Client: A lone phenylalanine stands out among the leucines of this helical site, on a Duganella histidine kinase protein containing a subgroup 3 dimerisation and phosphoacceptor domain.

The target is: MLLLSGCLVLACLLRARRRHRRQLARMAERERAALILQDTLLQNLQGLILRFQGVSHRLPEDSAEHATIEAILDQADEVLADARDRMLTLRGAPGDDGPRPPNRA

The starting minibinder, with 73 residues, is: EKKKKKLSKKERKELKKVASQFQEVLQIFDEIFDLLSEHVGKDEFSEFAADSFEKAKETLKILKEILEELDKE

The predicted pose of the binder on its target:
Amino acid sequence: MLLLSGCLVLACLLRARRRHRRQLARMAERERAALILQDTLLQNLQGLILRFQGVSHRLPEDSAEHATIEAILDQADEVLADARDRMLTLRGAPGDDGPRPPNRA
Amino acid sequence: EKKKKKLSKKERKELKKVASQFQEVLQIFDEIFDLLSEHVGKDEFSEFAADSFEKAKETLKILKEILEELDKE
């Protein structure tokens, strides 16, 4: 009687502890997924900048539209560069990157 | 109870800042689309851009949902 009750209590405690560990692991997976999604977004947006730059070359270099598009693309590139720096810090290995340009000079 | 080797609250704030920066870039791309659609053919550019934009918007939405779940702690 007492041994069976003690085993049941221990089994419940162990099961509760395992459930808690699973919840913590699930949250860690969600954070890892967020970091992967950021990487995917960065690559996609950088690819779109390159595509826009390629298409903008169809415009006359002295047109007002070309100048506006180039200025807006420079702004987007600056925002992405800052976002990339934040992401590298979040991955916990910023020292492995080596030197990176502070801006697009 | 919280035995996770990962992001602090400060780091989660940085994740949200990055997401807002991606949102800002997507808005810039909308402006570029408007300007380019007046001057270039829409055939190949519209097809590629619509697919890439929709994928980026969906990815950002998922990222924001994950960040909201993490903030519920």

Consultant: That is the target's F52. Every structure and binding effect here is computed, not measured. Substitutions are always in the binder, and the residues they contact are the target's. Each step is compared with the baseline, the best design so far.

Client: In the binder's first helix, L36 touches F52, V55 and I69; in its second, I66 touches R30 and A34. Is L36M+I66M predicted to bind tighter, looser or the same?

Consultant: Looser. M36 adds S56, while M66 shifts to A33 and L37. Flexible methionines may fit less snugly than branched side chains, but either could be responsible.

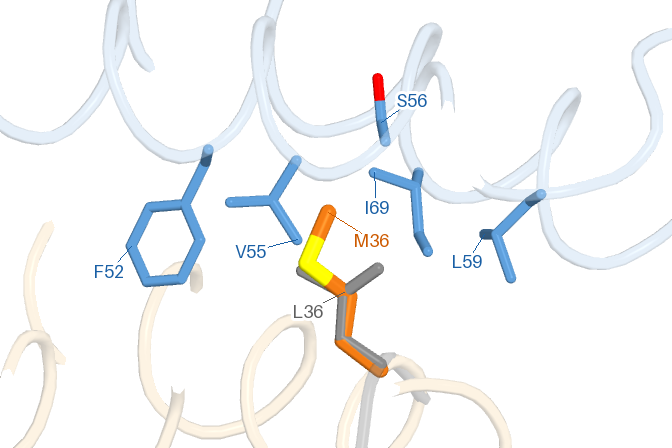
L36M by the target's F52, V55 and I69, with the old side chain gray, the new orange and target residues blue. Here and below, any dashes link polar atoms that lie close in one sampled model; a bond that most other predictions lack is treated as absent in the text.

Client: Loop residue K3 has no steady contact, and L35 rests on I69. Does K3R+L35K help or hurt?

Consultant: Neither, by prediction. R3 stays free, and K35 lies against T68, I69 and I72. Lysine's hydrocarbon stem can probably stand in for leucine here.

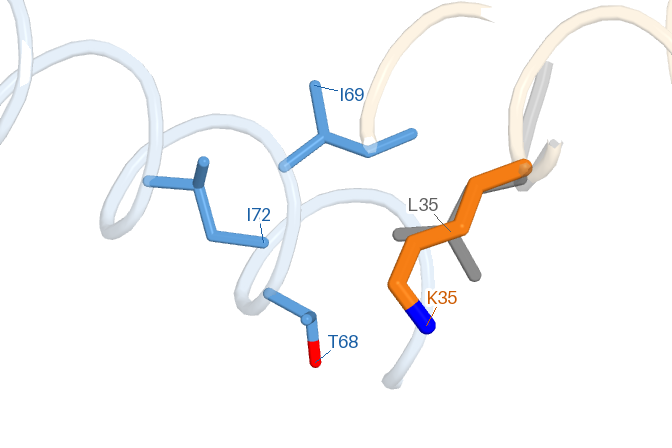
L35K with the target's T68, I69 and I72.

Client: L7 hydrogen-bonds through its backbone to E31, R12 salt-bridges to E31, E24 touches V79, and L26 touches L45. What is the impact of L7V+R12K+E24K+L26K?

Consultant: Predicted binding strength falls sharply, and no reliable pose emerges. Bringing a charge to greasy L45 may be costly, but that is only inference.

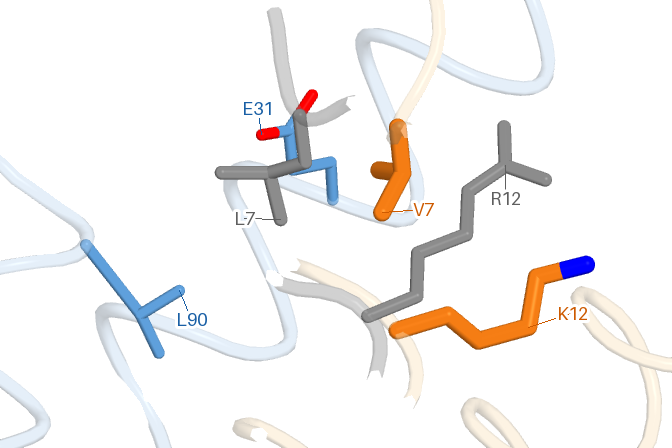
L7V+R12K with the target's E31 and L90.

Client: K17 lies against R86, E24 against V79, L26 against L45, and L63 against A34 and Q38. True or false: K17F+E24K+L26S+L63W strengthens binding.

Consultant: False; modelled binding gets much weaker, again without a trustworthy pose. Both this step and the previous one remove L26 and introduce K24, so either is suspect, as is the bulky tryptophan.

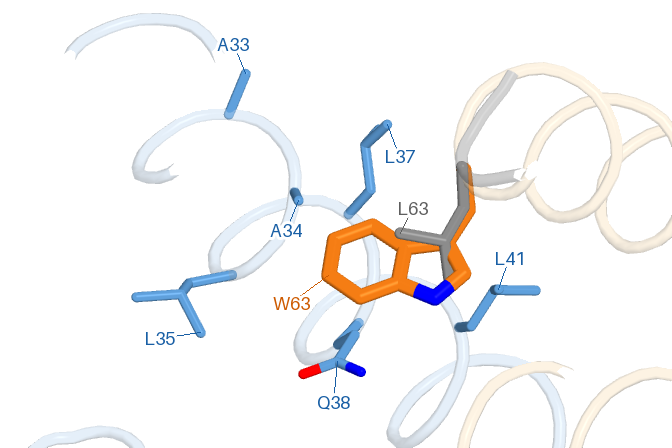
L63W laid onto the earlier design's pose, near the target's A34, L37, Q38 and L41.

Client: With E24 on V79 and L63 on A34 and Q38, does E24S+L63F hold the target more firmly?

Consultant: No, less firmly in the model. S24 has no lasting contact, while F63 adds L37 and L41. Losing V79 might outweigh that gain, or the ring might fit poorly.

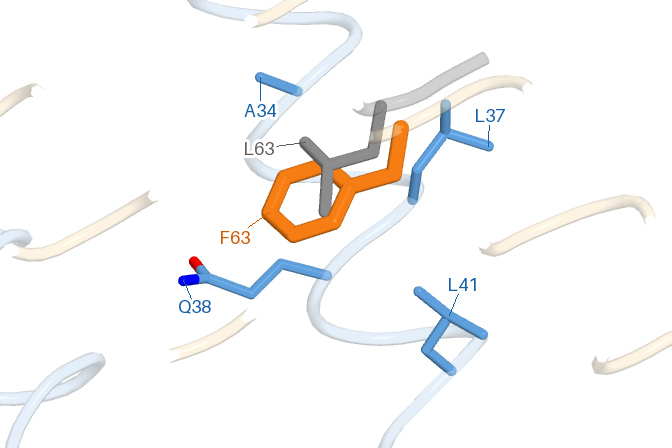
L63F with the target's A34, L37, Q38 and L41.

Client: E1 is free. F22 contacts Q38, L41, L42, L45 and L80; F29 contacts L45, L48, I49 and F52; the binder's F53 touches L48. Does E1D+F22L+F29Y+F53T bind less or more avidly?

Consultant: Less avidly, as computed. L22 loses Q38 and L80, and T53 loses L48. Y29 keeps its neighbours and hydrogen-bonds to the L45 backbone. Thinner hydrophobic packing is a plausible cause, as is a hydroxyl in oily surroundings.

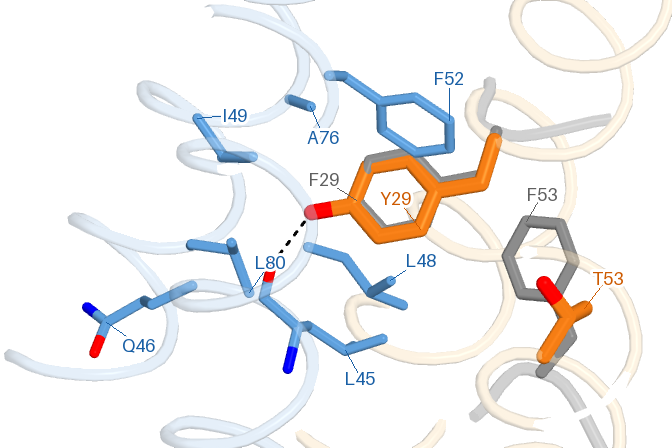
F29Y+F53T with the target's L45, L48, I49 and F52.

Client: K6 grazes E31, L7 bonds to it, E14 salt-bridges to R86 and touches L90, and F45 covers F52 and V55. Your verdict on K6A+L7K+E14I+F45H?

Consultant: About the same predicted binding. A6 and K7 are disengaged, I14 rests on R86 and L90, and H45 only brushes R58. The lost interactions seem dispensable, unless I14 compensates.

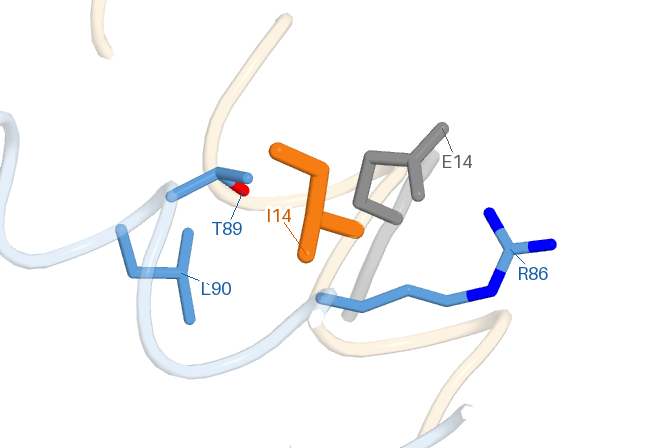
E14I with the target's R86, T89 and L90.

Client: E1 and K2 have no steady partners, I32 meets F52, I72 and L73, and I66 meets R30 and A34. Does E1D+K2R+I32M+I66R help or hurt?

Consultant: It hurts predicted binding badly. M32 keeps its contacts and adds I69, but R66 scarcely reaches A33 and L37, and the binder's I62 loses L37. An arginine near the target's R30 may be repelled, disturbing that patch.

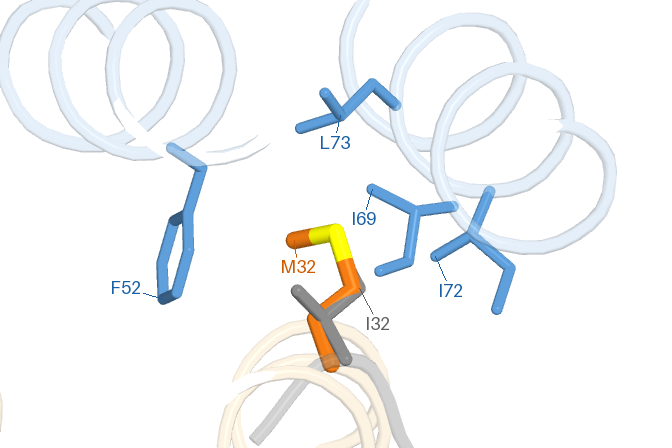
I32M with the target's F52, I69, I72 and L73.

Client: L15, in the first helix, touches Q38 and L90, and terminal E73 grazes M27. How does L15M+E73Q affect binding strength?

Consultant: It increases in the prediction, making this the new baseline. M15 lies against the target's A34, L35 and Q38, while Q73 settles onto M27. Methionine's reach and a neutral side chain by M27 could each contribute.

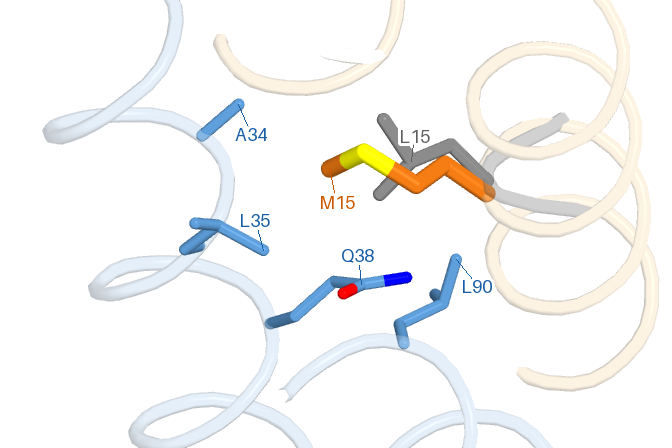
L15M with the target's A34, L35, Q38 and L90.

Client: K4 brushes R32, and K17 lies against the similarly charged R86. True or false: K4H+K17R strengthens binding.

Consultant: False; modelled binding is essentially unchanged. H4 grazes A28, and R17 still puts a positive charge beside R86, so the chemistry hardly shifts.

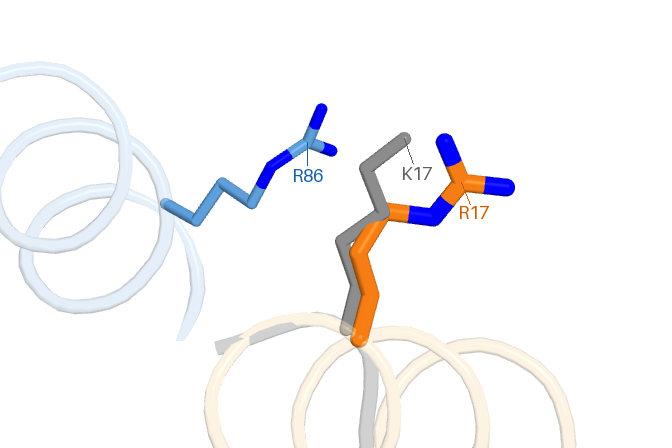
K17R with the target's R86.

Client: Q21 touches V79 and A83 and hydrogen-bonds to D82. E24 skims Q75 and V79, L35 touches I69, and E44 salt-bridges to R58. Does Q21M+E24H+L35I+E44D bind more firmly?

Consultant: No, about as firmly, by prediction. M21 trades the hydrogen bond for packing against D82 and R86, H24 stays marginal, I35 adds E65, and D44 loses the bridge. Added packing may offset the lost polar links.

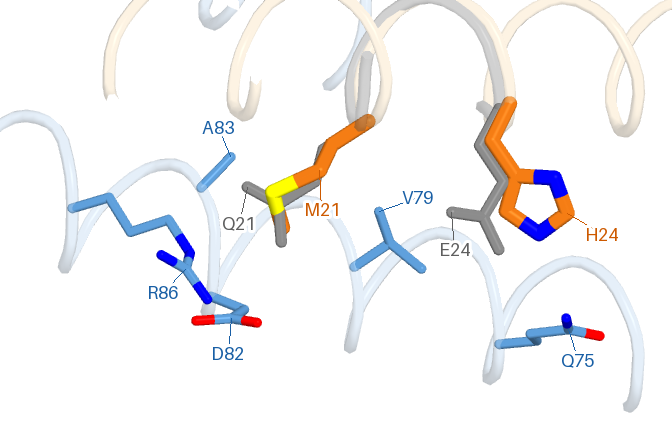
Q21M+E24H with the target's Q75, V79, D82, A83 and R86.

Client: I28 contacts I72, Q75 and A76. The binder's F53 grazes L48, A56 grazes L41 and L45, and L63 touches A34 and Q38. Does I28L+F53M+A56N+L63Y bind less or more avidly?

Consultant: More avidly in the model, so it becomes the baseline. L28 keeps the same partners, and M53 remains marginal. N56 nestles against L41 and L45 and hydrogen-bonds to N44; Y63 adds L37 and hydrogen-bonds to Q38. Pairing with those target amides probably helps, and F63 lacked the hydroxyl to do so, but no substitution is isolated.

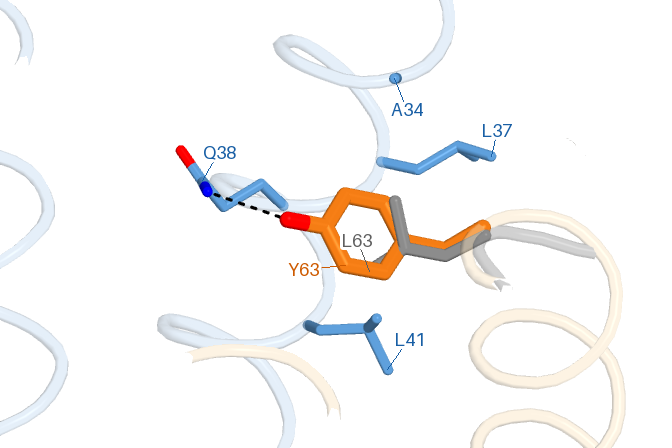
L63Y with the target's A34, L37, Q38 and L41.

Client: V25 contacts L45, A76, V79 and L80; F45 covers F52 and V55; I62 touches L37; L70 touches M27 and E31. With V25D+F45M+I62V+L70F, tighter, looser or the same?

Consultant: About the same, as computed. D25 retains only A76 and V79, M45 retains V55, V62 keeps L37, and F70 meets R30 and E31. The contacts do not explain why a charge is tolerated in so hydrophobic a spot.

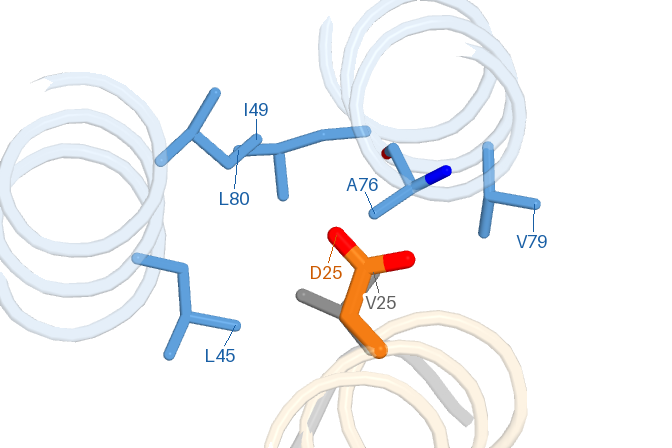
V25D with the target's L45, A76, V79 and L80.

Client: L36 touches F52, V55 and I69; L60 touches L41; I66 touches R30, A33 and A34; L70 touches M27 and E31. Does L36H+L60F+I66M+L70Q help or hurt?

Consultant: It hurts greatly in the prediction. H36 keeps only V55, F60 stays on L41, M66 exchanges R30 for L37, and Q70 barely reaches the target. Polar replacements for leucines may be costly, and replacing I66 again accompanies a decline.

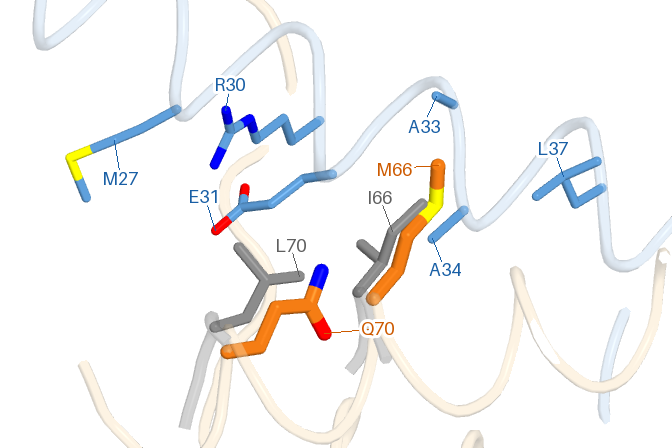
I66M+L70Q with the target's M27, R30, E31, A33, A34 and L37.

Client: L7 bonds to E31, and L36 sits against F52, V55 and I69. What is the impact of L7K+L36V?

Consultant: Predicted binding strength is roughly unaffected. K7 leaves E31, and V36 keeps only V55. H36 lost the same contacts, so that loss alone probably does not explain the previous decline.

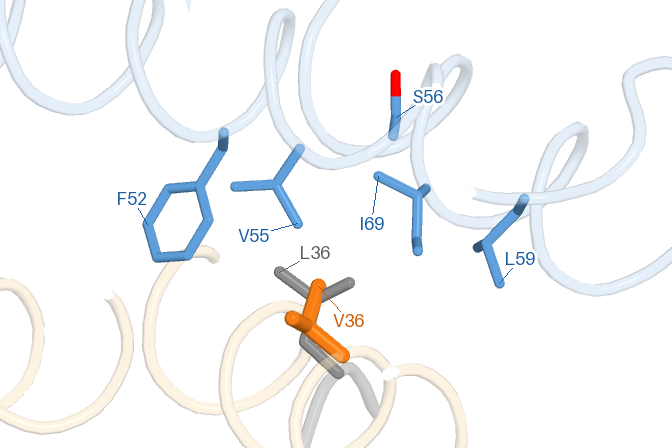
L36V with the target's F52, V55 and I69.

Client: F22 sits among L41, L42, L45 and L80, with L26 on L45. True or false: F22W+L26Y strengthens binding.

Consultant: False; computed binding gets much weaker. W22 gains Q38 and M87 but loses L42 and L80, while Y26 stays on L45. The binder's M15 and L7 also lose interactions, suggesting that the larger rings displace the helix.

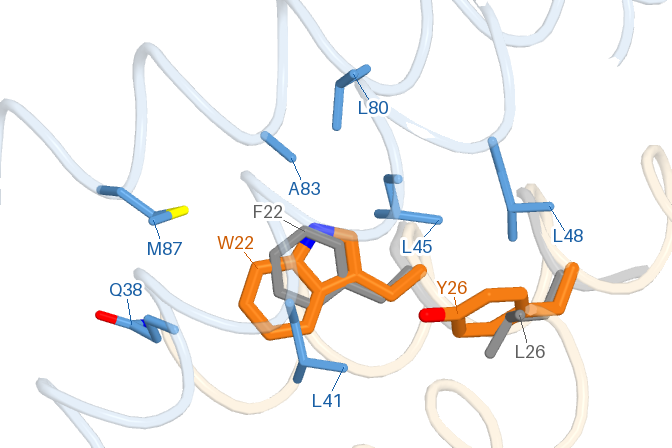
F22W+L26Y with the target's Q38, L41, L45, L80 and M87.

Client: Which design comes out best?

Consultant: The one carrying L15M+I28L+F53M+A56N+L63Y+E73Q, which has a confidently modelled interface and is predicted to bind better than the start.

Its sequence is: EKKKKKLSKKERKEMKKVASQFQEVLQLFDEIFDLLSEHVGKDEFSEFAADSMEKNKETLKIYKEILEELDKQ

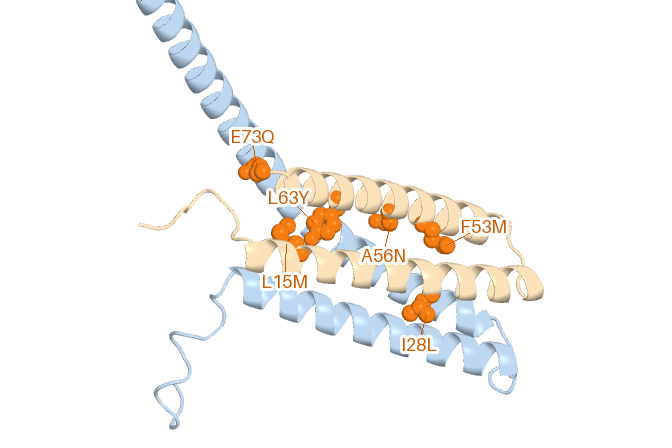
The final complex, target pale blue and binder pale orange, with side chains that differ from the start as orange spheres.

Client: What does this target want from a binder?

Consultant: The predictions favor a hydrophobic first helix, with F22, L26, F29 and I32 covering the target's surface from L41 through L45 to F52, and M15 reaching A34 and L35. On the second helix, they favor N56 and Y63 hydrogen-bonding to the target's N44 and Q38, and a branched I66 beside R30 and A34, followed by Q73 on M27.

Binder positions 7, 35 and 45 appear forgiving, and 36 accepts valine. The predictions argue against resizing F22, making position 26 polar or bulky, and putting methionine or arginine at 66. Those substitutions always came with others, so each warning remains an inference.